The target is the gliding motility lipoprotein GldH, from Bacteroidota.

Target sequence: MRVAYSFILISFLLVSCEEEIGKLDLTQKKSGEISFDLEKHREVKIWTNIDVEYKEKPLFVFDFEFYKGKEFLLKGGTDPLVTTNNKDESVTTKDGITHWKFYGKLDGNFIPKTDGNYTFKVAFIKNNLPDLKINKAEVVFVK

Starting nanobody, numbered sequentially along the chain: QVQLQESGGGLVQPGGSLRLSCAASGTDFSLYAMGWYRQAPGKERELVASIFGSGRTAYAESVEGRFTISRDNVKNTLYLQMNSLKPEDTAMYYCRDFDHDSWGQGTQVTVSS

All structures here were computer-generated, and the effects on binding were predicted from them rather than measured.

The first step paired Y32L in CDR1 with F98I in CDR3 and came out far behind the starting design in the prediction. The binder's Tyr32 had rested against target Lys75, and its Phe98 against target Val61 and Ile125. Both replacements kept a hydrophobic side chain but removed an aromatic ring. No reliable binding arrangement emerged, so neither mutation could be singled out.

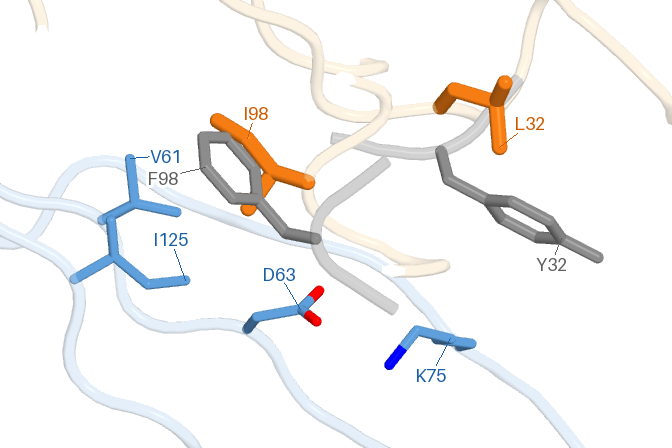
F98I and Y32L near target Val61, Asp63, Lys75 and Ile125, with old side chains gray, new ones orange and target residues blue. Only one of the repeated predictions is pictured each time, with dashes for its possible hydrogen bonds; a bond that most other predictions lack is treated as absent in the text.

With F52M in CDR2 and D99L in CDR3, predicted affinity was much lower. The binder's Phe52 had covered target Val61, Gly77, Thr78 and Asp79, while its Asp99 lay against target Lys75, close to the like charges of Asp63 and Glu65. The complex became too uncertain to interpret. Glycine leaves a strand's backbone exposed, and a flat ring may suit that surface better than flexible methionine.

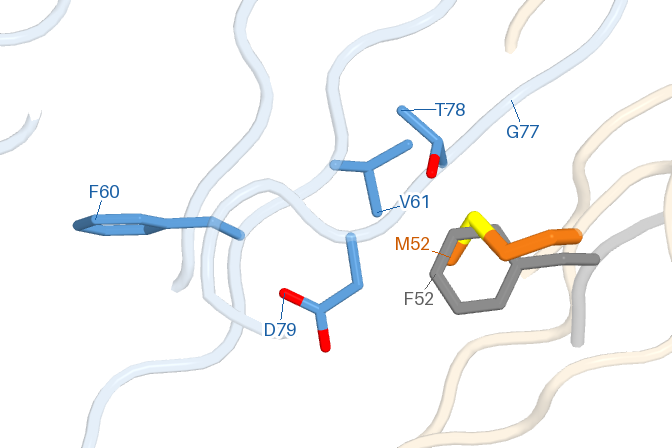
F52M beside target Phe60, Val61, Gly77, Thr78 and Asp79.

A33I in CDR1, combined with D99P, also fell far behind in the prediction. The binder's Ala33 had only grazed target Val61, Asp63 and Gly77. Isoleucine may have crowded that space, or proline may have constrained CDR3 unfavorably, but there was no dependable placement of the nanobody to settle the question.

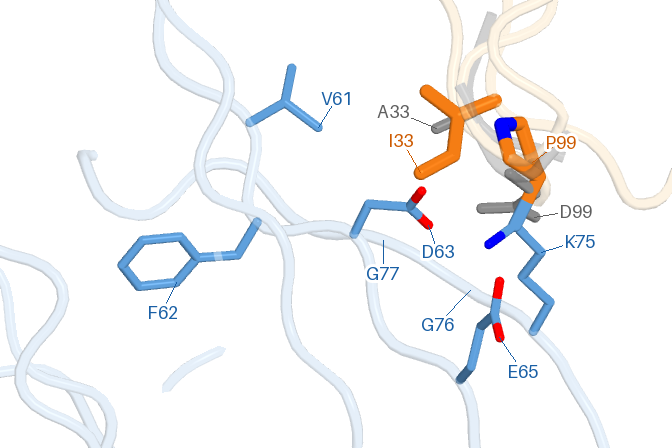
D99P and A33I with target Val61, Asp63, Glu65, Lys75 and Gly77.

Next came Y32L together with Y59L in CDR2, and predicted affinity was higher. The binder's Leu32 lay against target Lys75 as the tyrosine had, and its position 59 still only brushed the target's Leu59. Elsewhere, binder Asp97 gained a salt bridge to target Lys75, while binder Arg56 lost one to target Asp79. The smaller leucine may have let Asp97 reach the lysine, though neither mutation was tested alone. Both were kept, and this design became the baseline.

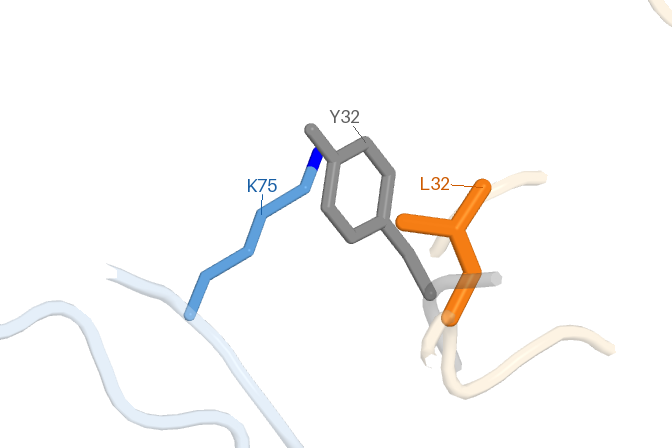
Y32L next to target Lys75.

F52N on its own put the design far behind the baseline in the prediction. The ring that had spanned target Val61, Gly77, Thr78 and Asp79 gave way to a small polar amide, and no credible complex was found. This suggested that the patch needed broad nonpolar cover.

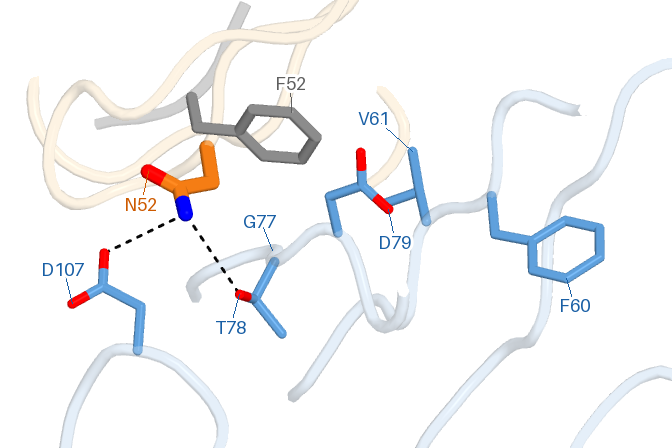
F52N among target Phe60, Val61, Gly77, Thr78, Asp79 and Asp107.

Predicted affinity dropped sharply with R56Y in CDR2. In the baseline, the binder's Arg56 leaned on target Val82 and formed a salt bridge with target Asp107. Tyrosine touched Val82 and Asp79 but offered no positive charge, and the bridge from binder Asp97 to target Lys75 also disappeared. The ring's packing apparently could not make up for the lost charge pairs.

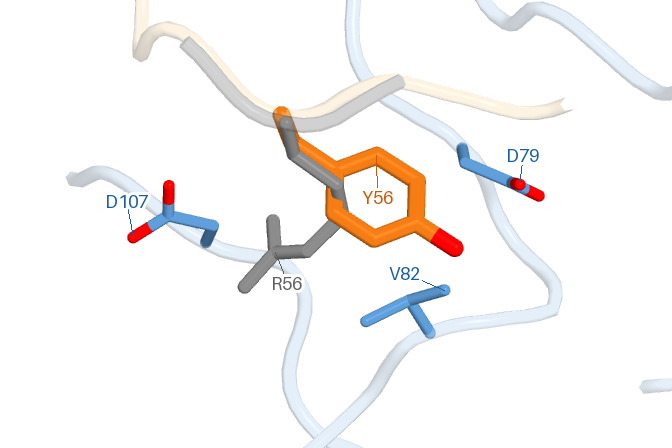
R56Y with target Asp79, Val82 and Asp107.

S54T, also in CDR2, left predicted affinity essentially unchanged. Serine and threonine alike made only glancing contact with target Asp107, so the extra methyl group seemed to find nothing useful to do. The baseline kept its serine.

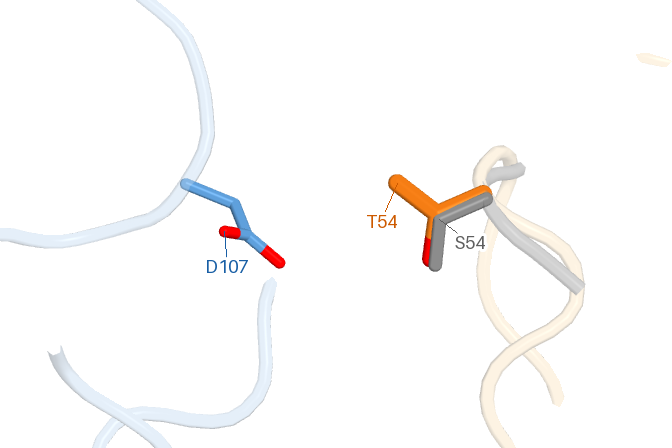
S54T near target Asp107.

The F98Y step came out far behind in the prediction. The binder's Phe98 had lain against target Val61, Asp63 and Ile125. Tyrosine kept the hydrophobic partners but lost Asp63, and binder Asp97 lost its bridge to target Lys75. A hydroxyl takes up room and is costly to bury without a partner, so it may have shifted the ring and the neighboring loop.

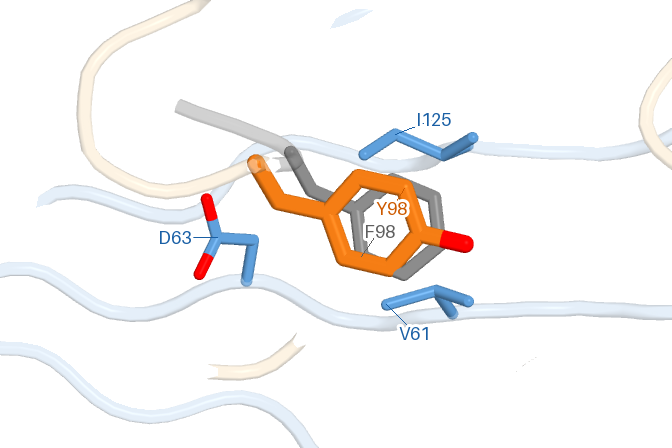
F98Y against target Val61, Asp63 and Ile125.

G55D and A58K, both in CDR2, gave a much lower predicted affinity. The binder's Gly55 had made no consistent contact, and its Ala58 had just skimmed target Leu59 and Asp79. The new complex was too uncertain to assign contacts. Glycine may have been needed for the loop's shape, or lysine may have been too long for its site.

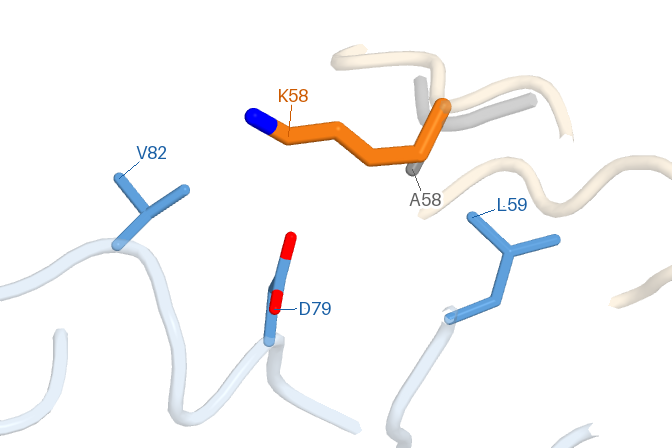
A58K near target Leu59, Asp79 and Val82.

When S54K was paired with A58V, the design again landed far behind in the prediction. A lysine at binder position 54 might have been expected to complement nearby target Asp107, but no trustworthy arrangement emerged to show this. Valine meanwhile added branched bulk near target Leu59 and Asp79. The faint original contacts did not explain so large a loss.

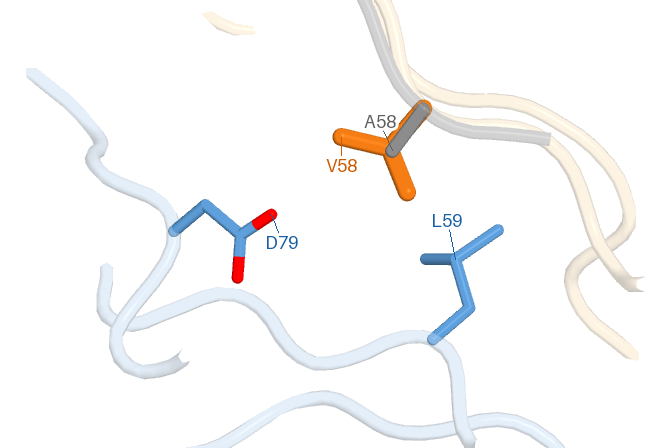
A58V beside target Leu59 and Asp79.

Changing CDR3 with F98M and D99L lowered predicted affinity steeply. The binder's Met98 still reached target Val61 and Ile125 but no longer Asp63. Its Leu99 lay against target Asp63, Glu65 and Lys75, removing the aspartate's like-charge proximity but also the salt bridge it had made to Lys75 in the baseline. Losing the ring and setting a greasy side chain among charges could each have contributed.

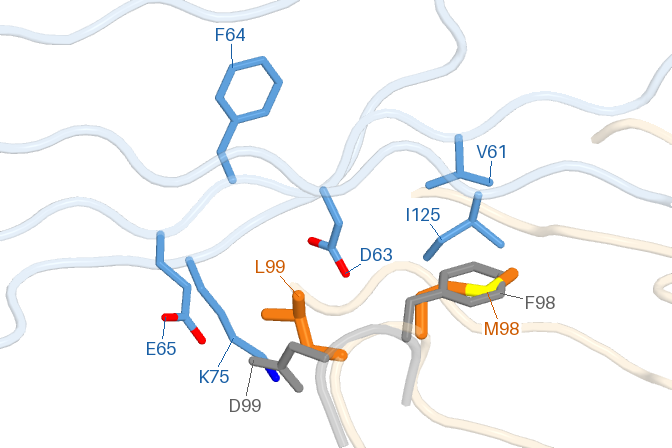
D99L and F98M with target Val61, Asp63, Glu65, Lys75 and Ile125.

A58R with F98Y trailed the baseline by a wide margin in the prediction. The binder's Arg58 made fuller contact with target Leu59 and Asp79 than alanine had, including a salt bridge to Asp79. Its Tyr98 again lost touch with target Asp63. Since F98Y alone had been very costly, the arginine's own effect remained unclear, but its new bridge did not rescue the pair.

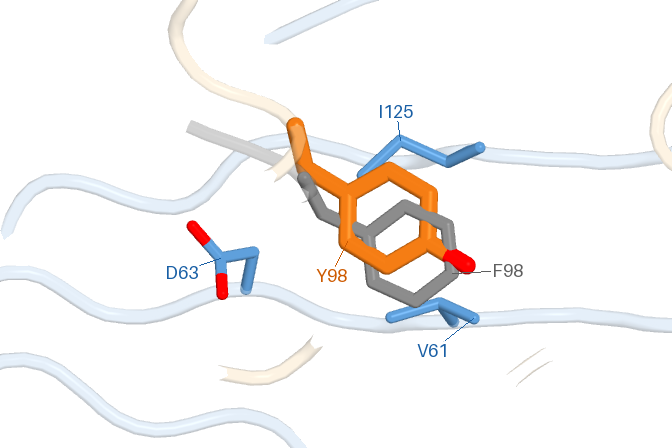
F98Y beside target Val61, Asp63 and Ile125.

For A58Y with L59I, predicted affinity was far lower. Both binder positions had only lightly touched the target's Leu59, with Ala58 also near target Asp79, and the variant could not be placed reliably. Crowding by tyrosine was plausible, although position 58 was never enlarged without a second mutation.

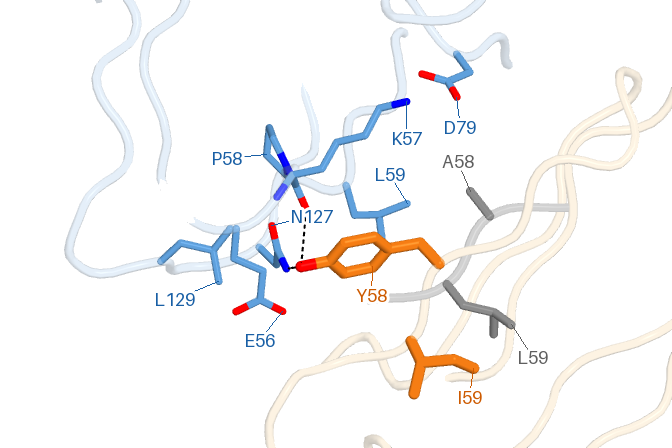
A58Y and L59I near target Glu56, Lys57, Leu59, Asp79 and Asn127.

D99G alone came out ahead in the prediction. The binder's Asp99 had paired with target Lys75 at the price of sitting near target Asp63 and Glu65. Glycine only grazed Asp63 and Lys75, while binder Asp97 kept its bridge to the lysine, though it now lay near Asp63 itself. Removing a surplus negative charge probably helped. The leucine and proline variants had also removed it, but with added bulk or rigidity and a second mutation. Gly99 joined the baseline.

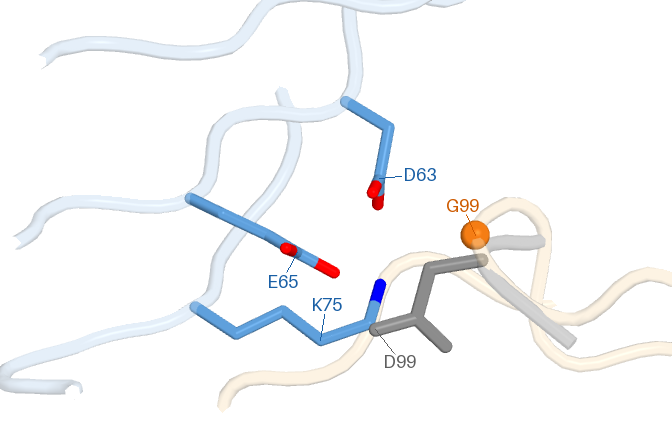
D99G with target Asp63, Glu65 and Lys75.

F52L with L59A fell behind this new baseline in the prediction. The binder's Leu52 touched the same target residues as phenylalanine, Val61, Gly77, Thr78 and Asp79, and its Ala59 still only brushed the target's Leu59. Binder Ala33 lost its packing on target Gly77, and binder Asp97 was no longer close to target Asp63. Leucine may have covered the strands less snugly than the ring, but L59A could have shared the cost.

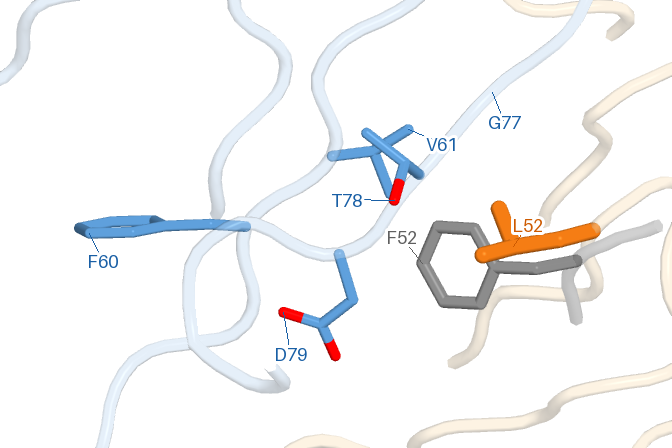
F52L over target Phe60, Val61, Gly77, Thr78 and Asp79.

The best design overall carried Y32L, Y59L and D99G. Its predicted affinity was far higher than that of the starting nanobody, and its interface was modelled with confidence.

Final sequence: QVQLQESGGGLVQPGGSLRLSCAASGTDFSLLAMGWYRQAPGKERELVASIFGSGRTALAESVEGRFTISRDNVKNTLYLQMNSLKPEDTAMYYCRDFGHDSWGQGTQVTVSS

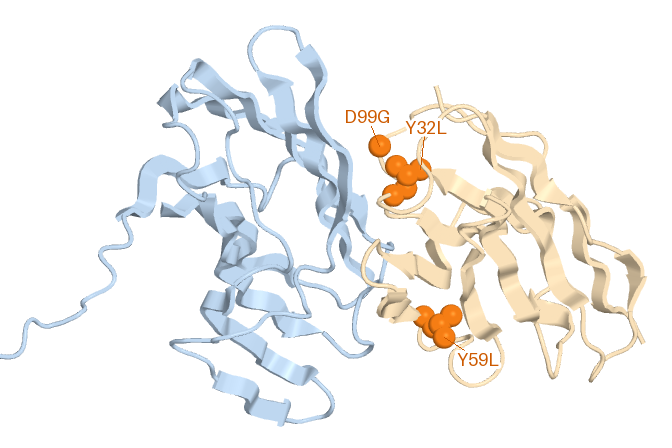
The whole final complex, with the target pale blue, the binder pale orange and side chains that differ from the start as orange spheres.

For this target, the predictions favored phenylalanine at binder position 52, over target Val61 and Gly77 to Asp79, and at position 98, against target Val61, Asp63 and Ile125. Every design that replaced either ring fell behind. Around target Lys75, they favored Leu32 for packing, Asp97 for a salt bridge and glycine at 99. Arginine was preferred to tyrosine at binder position 56, where it rested on target Val82, although its salt bridges did not persist in the final model. Binder Leu47, against target Leu59 and Asn127, and binder Glu61, with a backbone hydrogen bond to target Glu56, also supported the interface but were never varied.

The predictions argued against a small polar residue at binder position 52, an added hydroxyl at 98 and surplus negative charge facing target Asp63 and Glu65. More tentatively, since those mutations came in pairs, they favored leaving binder Ala33, Gly55 and Ala58 small.